The surface this binder covers is part helix and part loop. The helices offer hydrophobic side chains bordered by charged ones, while the loops mix aromatic and polar residues with backbone groups available for hydrogen bonding. It belongs to a bacterial HIT domain-containing protein, and the binder is a 113-residue nanobody. Every structure and binding effect described here is computed rather than measured in a laboratory.

Target sequence: MEKDNDCLYCQRNELQKSLMIEVCDLSASALFLFKEQSHPGRCVVAYKDHVNELFELSVEDRNAFMSDVCQVASAIKKAFGATKINYGAYSDKLAHLHFHIVPKYKNEFEFGGVFEMNPQKIFLSEDAYAEVISKIKANL

Starting nanobody: QVQLVESGGGLVQPGRSLRLSCAASGYTISGATNAWYRQAPGKQRELVASIFPGGITNYADSVKGRFTISRDNGKNTVYLQMNSLKPEDTAVYYCNVGRRKYWGQGTQVTVSS

Predicted starting complex, target first:
Amino acid sequence: MEKDNDCLYCQRNELQKSLMIEVCDLSASALFLFKEQSHPGRCVVAYKDHVNELFELSVEDRNAFMSDVCQVASAIKKAFGATKINYGAYSDKLAHLHFHIVPKYKNEFEFGGVFEMNPQKIFLSEDAYAEVISKIKANL
Amino acid sequence: QVQLVESGGGLVQPGRSLRLSCAASGYTISGATNAWYRQAPGKQRELVASIFPGGITNYADSVKGRFTISRDNGKNTVYLQMNSLKPEDTAVYYCNVGRRKYWGQGTQVTVSS
């Protein structure tokens, strides 16, 4: 397994904890709740090892990772009634292979457009984060 | 055309309760995030409470335990129940739907002896 000392996903360091909350491990990845919740239920799914590009994975490993992505997307859609899920793997600054899984709701913020990486500063109480996580896990 | 009409504001004594309503037309609230914001004179508008798709609620620390956000999908209306009101709760309260997309004109809440 490949790890990188400067990677927040590999180290699960204070920077990682400032941006997201650890939810659980999946078959081939780790699931995080993004702390900024302008899109309620927005998560990050990060591959278990430090891999830079999706194409570096074998067919089998890539299928396992994308199965995890699909599982999370389905759970979020069910938990929150999202109209659509947006998927983004934007790794210019954080090379470790990950997807943002962004639920969008008809007639709400950014529906019909491209989601921002750090849109508005909407943060939840600790109790609300716990409830969001519980609803997602219940539908995994 | 989306319209949000707030009502239920007024002048009340500390420790009393008020219930704010926000009736929406031209927009279905049930699948959306609904929120209440407030703005006191000379201060920035601040989030008071949100209710998310799926029914999860979120509150500012200053109102937690005293205020309750709810909605009635049949009436397409969002509520804010405000208990144990304090002078610090004095502000114009704004209904918001669609993550800051649509705003009402506001209703004044004044908590004073």
């Amino acid at each position: 397994m490949e790890k990188d000392n400067d990677c927040l996903y590999c180290q699960r360091n204070e920077l990682q904890k400032s941006l997201m909350i650890e939810v659980c491990d999946l078959s081939a990845s780790a699931l995080f709740l993004f702390k900024e919740q302008s899109h309620p239920g927005r998560c990050v799914v990060a591959y278990k090892d430090h891999v830079n590009e999706l194409f570096e994975l074998s067919v089998e490993d890539r299928n396992a990772f994308m199965s995890d992505v699909c599982q999370v997307a389905s759970a979020i859609k069910k938990a929150f009634g999202a109209t659509k899920i947006n998927y983004g793997a934007y790794s210019d600054k954080l090379a470790h292979l990950h997807f943002h899984i962004v639920p969008k709701y008809k007639n709400e913020f950014e529906f019909g457009g491209v989601f921002e990486m750090n849109p508005q500063k909407i943060f939840l109480s600790e109790d609300a984060y716990a409830e969001v996580i519980s609803k997602i896990k219940a539908n995994l | 055309q989306v319209q949000l009409v707030e009502s239920g504001g007024g002048l009340v004594q500390p420790g009393r309760s008020l219930r704010l309503s926000c009736a929406a037309s031209g927009y279905t609230i049930s699948g959306a995030t609904n929120a209440w914001y407030r703005q006191a004179p000379g201060k920035q508008r601040e989030l008071v409470a949100s209710i998310f798709p799926g029914g999860i609620t979120n509150y500012a620390d200053s109102v937690k335990g005293r205020f309750t956000i709810s909605r009635d999908n049949g009436k397409n209306t969002v509520y804010l129940q405000m208990n144990s009101l304090k002078p610090e709760d004095t502000a114009v309260y704004y209904c918001n739907v669609g993550r800051r997309k649509y705003w009402g004109q506001g209703t004044q809440v004044t908590v004073s002896s």

Residues are numbered sequentially along each chain, not by an antibody scheme. At the start, the nanobody's first binding loop, CDR1, meets target Asn107 and Glu108. CDR2 lies across target Pro40, Phe80, Leu124 and the helix carrying Val132, and CDR3 reaches target Ser38, Phe109 and Gln120. Each round edits the running best, initially this starting nanobody.

Round 1 pairs P53A with G54A, and the variant's predicted grip on the target is looser than before. Binder Pro53 rests against target Tyr105, and the backbone of binder Gly54 hydrogen-bonds to target Lys135. The variant cannot be placed reliably on the target, so what becomes of those contacts is unknown.

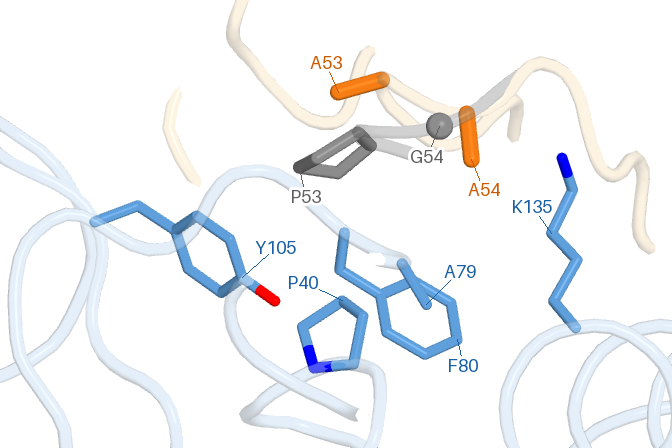
G54A and P53A, with old side chains in gray, new ones in orange, and target residues including Phe80, Tyr105 and Lys135 in blue. Each close-up shows one of several predicted models, with close polar atoms joined by dashes; the text counts only contacts that most of the models share.

Round 2 combines P53I, I56L and Y59V, and predicted affinity decreases. Binder Ile56 originally nestles among target Phe80, Ala128, Glu131, Val132 and Lys135, whereas binder Tyr59 only grazes target Ser125. Again no dependable binding arrangement emerges, and no single edit can be blamed.

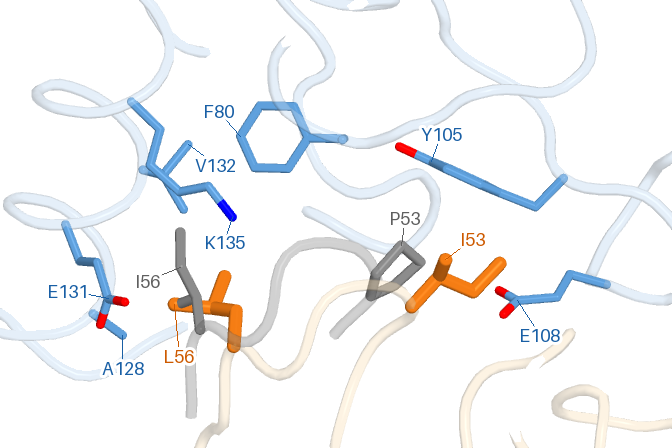
I56L and P53I with target Phe80, Tyr105, Glu131 and Val132.

Round 3 tries P53I, R100G and K101L, and the computed outcome against the running best is a loss. Glycine removes the binder arginine that hydrogen-bonds to target Gln120, while binder Lys101 has no stable contact to give up. The variant's placement is too uncertain to explain the result, and the starting design remains the running best.

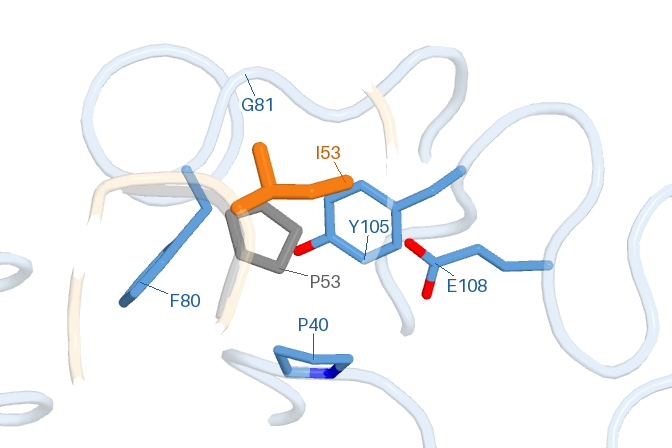
P53I with target Pro40, Phe80, Tyr105 and Glu108.

Round 4 brings F52W, G54A and T57K, and the modeled complex suggests much tighter binding. Binder Phe52 touches target Pro40 and Leu124. The larger tryptophan keeps both and extends to target Gln37, Gly41, Phe80 and Val132. Binder position 54 trades its backbone hydrogen bond for packing against target Phe80, and position 57 stays marginal. Fuller coverage of a hydrophobic patch is a plausible cause, although this round cannot separate the edits. All three carry forward.

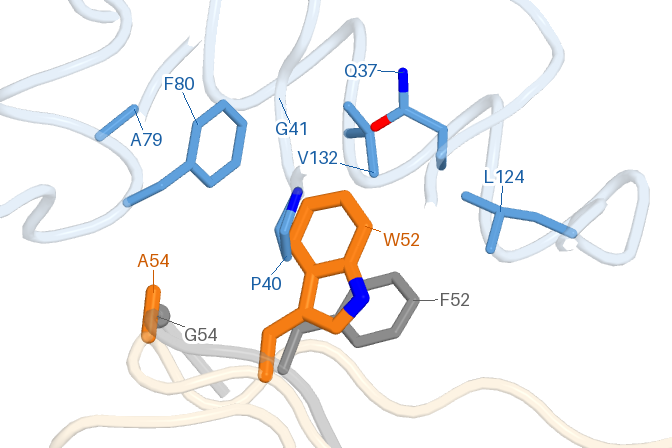
F52W and G54A with target Pro40, Phe80, Leu124 and Val132.

Round 5 makes G31E and R99N, and the predicted grip is tighter than before. Binder Glu31 hydrogen-bonds to target Asn107, which glycine only brushed. In the running best, binder Arg99 lies along target Phe109, Gln120 and Ile122. The shorter asparagine keeps Phe109, settles against target Ser38 and bonds to its backbone. Binder Arg100 also gains a bond to Ser38, though it nears the like charge of target Lys121. Either edit could be responsible, and both are kept.

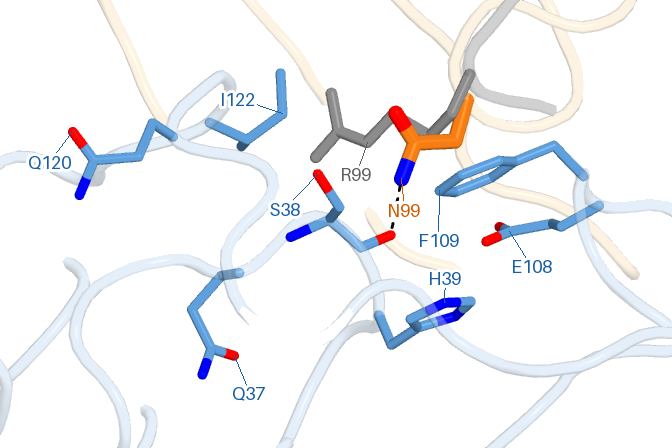
R99N with target Ser38, Phe109, Gln120 and Ile122.

Round 6 applies N99R and R100G, and computed affinity decreases. The restored binder Arg99 bonds to the backbone of target Gln37 and Ser38, but glycine at 100 gives up a hydrogen bond to Ser38 and packing against target Lys121. An added hydrogen bond does not guarantee a better design. Either edit may carry the cost, and neither is kept.

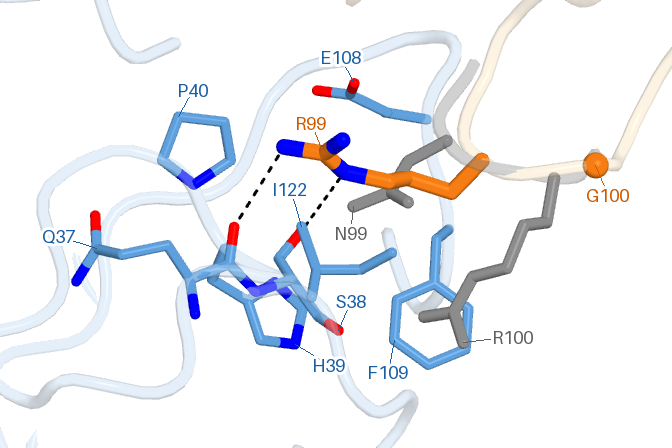
N99R and R100G with target Gln37, Ser38, Phe109 and Ile122.

Round 7 tests P53A alone, and the predicted outcome relative to the running best is a gain. Binder Pro53 by now only skims target Tyr105 and Glu108. Alanine makes no lasting contact, and binder Thr33 loses a hydrogen bond to Glu108, so the contacts do not explain the improvement. The edit is kept. The running best now holds both alanines from round 1, which shows how much an edit's effect can depend on the surrounding sequence.

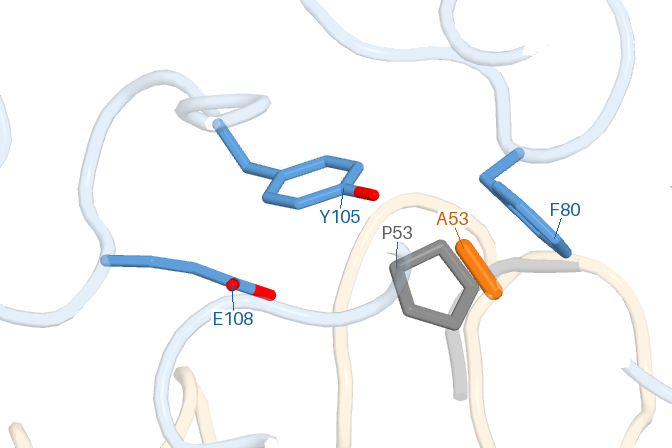
P53A with target Phe80, Tyr105 and Glu108.

Round 8 joins Y59F to N99R, and the model suggests that binding loosens. Binder position 59 hardly reaches target Ser125 with either ring. Binder Arg99 adds contacts with target Gln37 and Ile122 but leaves Glu108, and binder Tyr27 loses its bond to the backbone of target Asn107. Suspicion falls on the arginine, shared with round 6, though it is not isolated. Both edits are dropped.

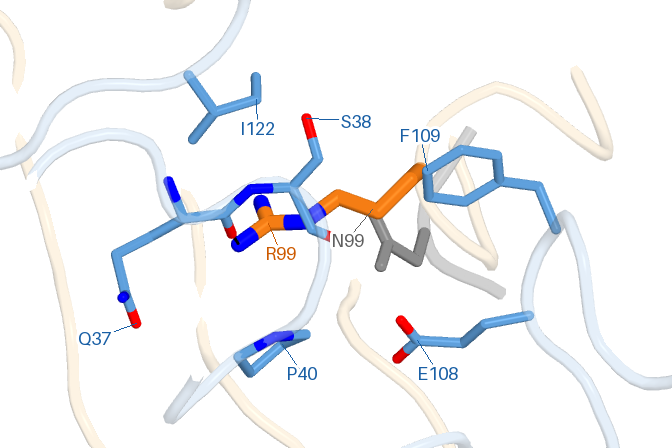
N99R with target Gln37, Ser38, Glu108 and Ile122.

Round 9 makes W52F, N99R and K101R, and the expected grip is far looser than before. Phenylalanine at binder position 52 reaches only target Pro40 and Leu124, and binder Ile56 loses target Phe80. Binder Arg99 again lies against target Ile122, while binder Arg101 merely brushes target Glu108, where lysine had packed. The smaller ring probably matters, since this reverses an edit from round 4. The running best stands.

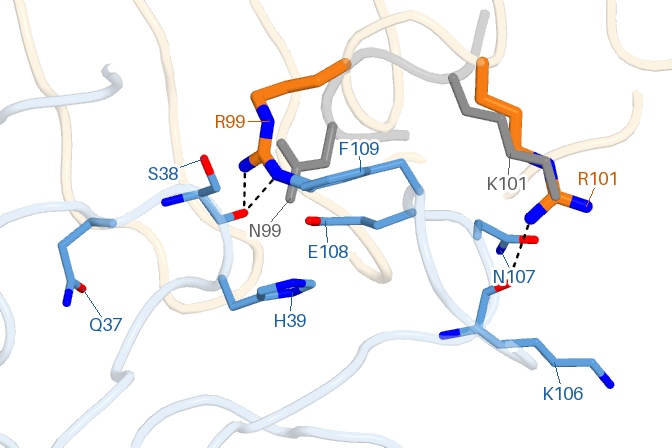
N99R and K101R with target Ser38, Asn107, Glu108 and Phe109.

Round 10 tries W52Y with A54P, and predicted affinity decreases sharply. Tyrosine, like phenylalanine, covers only target Pro40 and Leu124, suggesting that a hydroxyl cannot stand in for tryptophan's second ring. Binder Pro54 touches target Phe80 and Lys135, but binder Ile56 again loses Phe80. Proline's backbone constraint may add to the cost. Neither edit is kept.

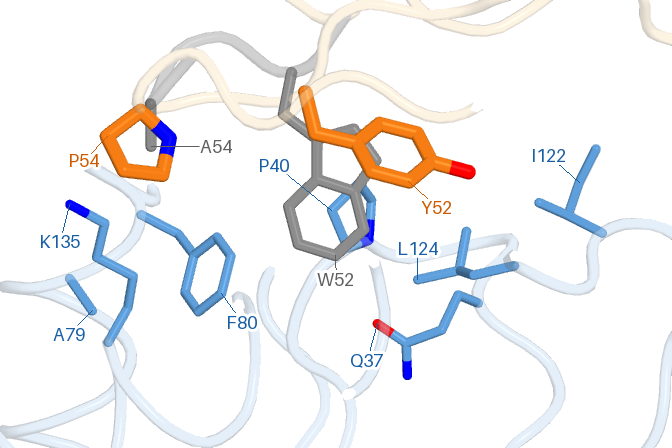
W52Y and A54P with target Pro40, Phe80, Leu124 and Lys135.

Round 11 tests N58E alone, and the computed outcome against the running best is a large loss. Binder Asn58 hydrogen-bonds to the backbone of target Phe123 and Ser125. Glutamate still bonds to Ser125 but loses target Phe123 and Ala128, and binder Trp52 slips off target Gly41. Longer, negatively charged and unable to donate a side-chain hydrogen bond, glutamate probably suits this stretch of backbone less well than a short amide. Asparagine stays.

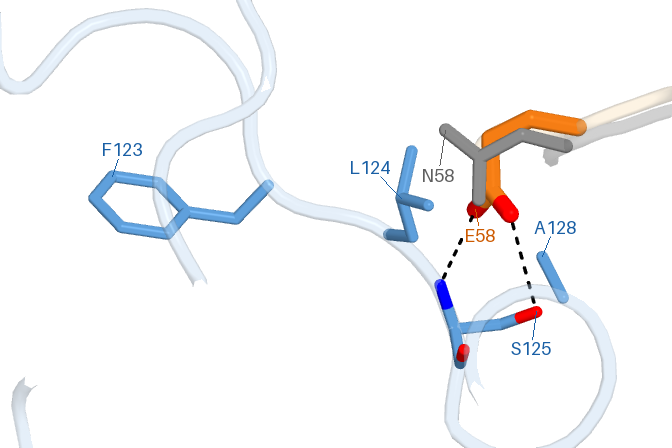
N58E with target Phe123, Leu124, Ser125 and Ala128.

Round 12 makes R100G by itself, and the modeled complex suggests essentially unchanged binding. Binder Arg100's bond to target Ser38 disappears, along with its packing against target Phe109 and Ile122. New bonds from binder Thr33 to target Glu108 and from the backbone of binder Asn99 to target Lys121 may compensate. This points toward N99R as the liability in round 6, although the background differs. The running best is unchanged.

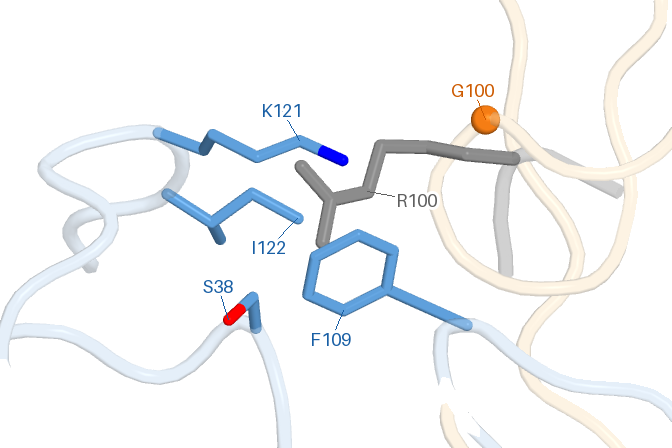
R100G with target Ser38, Phe109, Lys121 and Ile122.

Round 13 pairs A32G with N99V, and the predicted grip is tighter than before. Binder Val99 forgoes asparagine's hydrogen bond and sits against target Ser38 and Phe109, where a compact hydrophobic group plausibly suits the aromatic ring. Binder Gly32 mostly withdraws from target Glu108, and binder Tyr27 moves its hydrogen bond from the backbone of target Asn107 to that glutamate. The credit cannot be divided, and both edits carry forward.

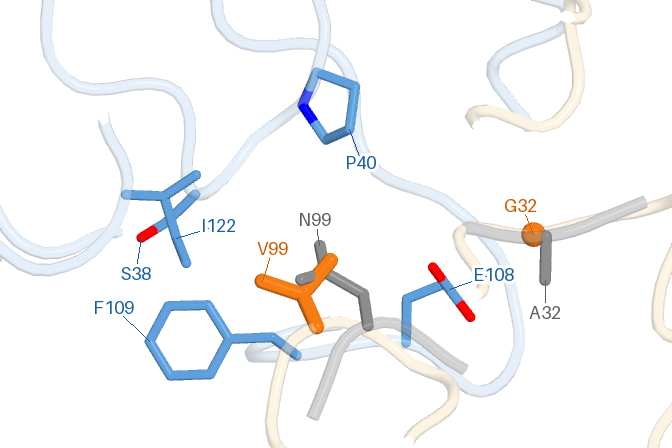
N99V and A32G with target Ser38, Glu108 and Phe109.

Round 14 combines W52V and G98R, and modeled affinity decreases steeply. Of tryptophan's target partners, valine retains only Pro40. Binder Gly98 uses its backbone to hydrogen-bond with target Glu108 and Phe109. Arginine loses those bonds, instead leaning on target Asn107 and Glu108 and bonding to the backbone of Asn107. Two parts of the interface are disturbed at once, so either could explain the result, and both edits are discarded.

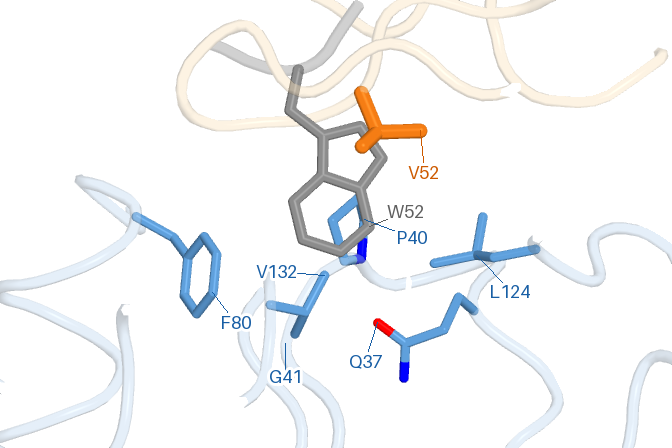
W52V with target Pro40, Phe80, Leu124 and Val132.

Round 15 introduces G32L and G98L, and the predicted outcome against the running best is a large loss. Both leucines make contact with target Glu108, yet the backbone bonds at binder position 98 vanish, and binder Tyr27 loses its hold on target Asn107 and Glu108. Two chemically different replacements now remove the same bonds, suggesting that glycine allows a close approach that bulky side chains prevent. Both glycines stay.

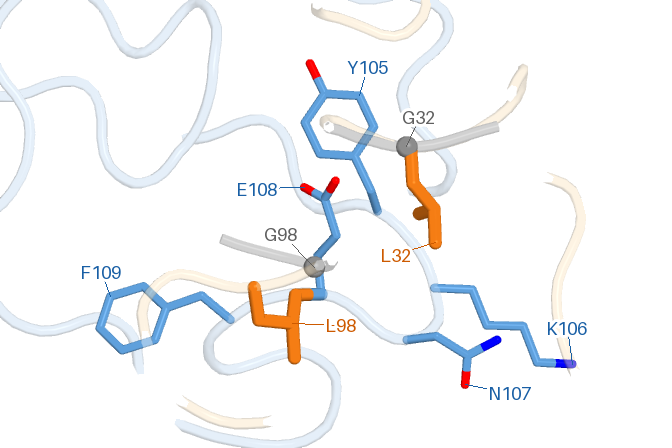
G98L and G32L with target Asn107, Glu108 and Phe109.

Round 16 tries I56F and Y59L, and the modeled complex suggests looser binding. Binder Phe56 keeps target Glu131 and Val132 and picks up Ala128, but loses Phe80. Binder position 59 remains at the fringe, near target Ser125. A flat ring may fit between these helical residues less well than branched isoleucine, though Y59L could also contribute. Neither edit is kept.

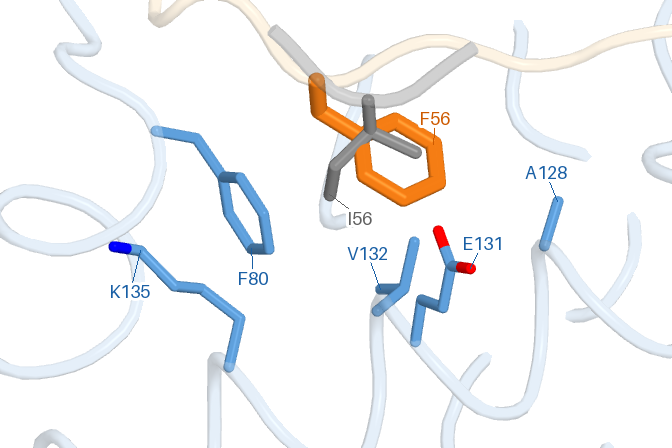
I56F with target Phe80, Ala128, Glu131 and Val132.

The best design overall is the one from round 13, which differs from the start by G31E, A32G, F52W, P53A, G54A, T57K and R99V. It is predicted to bind far better than the starting nanobody, and its interface is modeled with confidence.

Final nanobody: QVQLVESGGGLVQPGRSLRLSCAASGYTISEGTNAWYRQAPGKQRELVASIWAAGIKNYADSVKGRFTISRDNGKNTVYLQMNSLKPEDTAVYYCNVGVRKYWGQGTQVTVSS

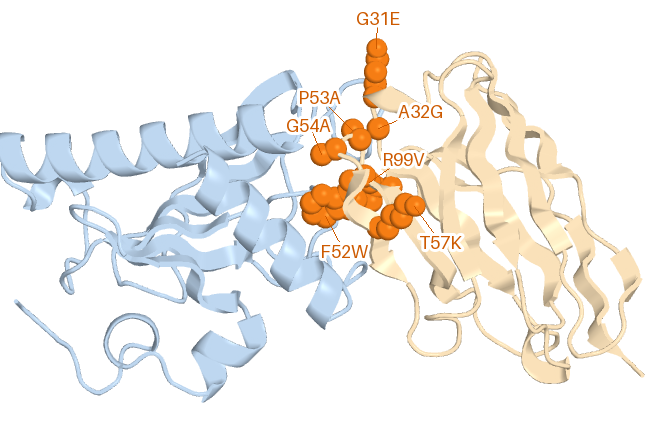
The whole final complex, with the target in pale blue, the binder in pale orange and the side chains that differ from the start as orange spheres.

In CDR2, the predictions favor tryptophan at binder position 52, spanning the target patch around Pro40, Phe80, Leu124 and Val132. Every variant that shrinks it fares far worse, although each carries other edits too. Beside it they favor alanines at 53 and 54, with only the former tested alone, and a branched isoleucine at 56 that reaches target Phe80. Binder position 58 does much better as a short, neutral asparagine, bonded to the target backbone around Ser125, than as glutamate.

Along the target loop from Asn107 to Phe109, the predictions favor a close approach, with hydrogen bonds from binder Tyr27 and the backbones of binder Thr33 and Gly98. That goes with a small residue at binder position 32 and a compact one, such as valine, at 99, while the side chain of binder Arg100 appears dispensable. The binder changes to avoid are a smaller residue at 52, glutamate at 58, bulk at 32 and 98, and probably a return to arginine at 99.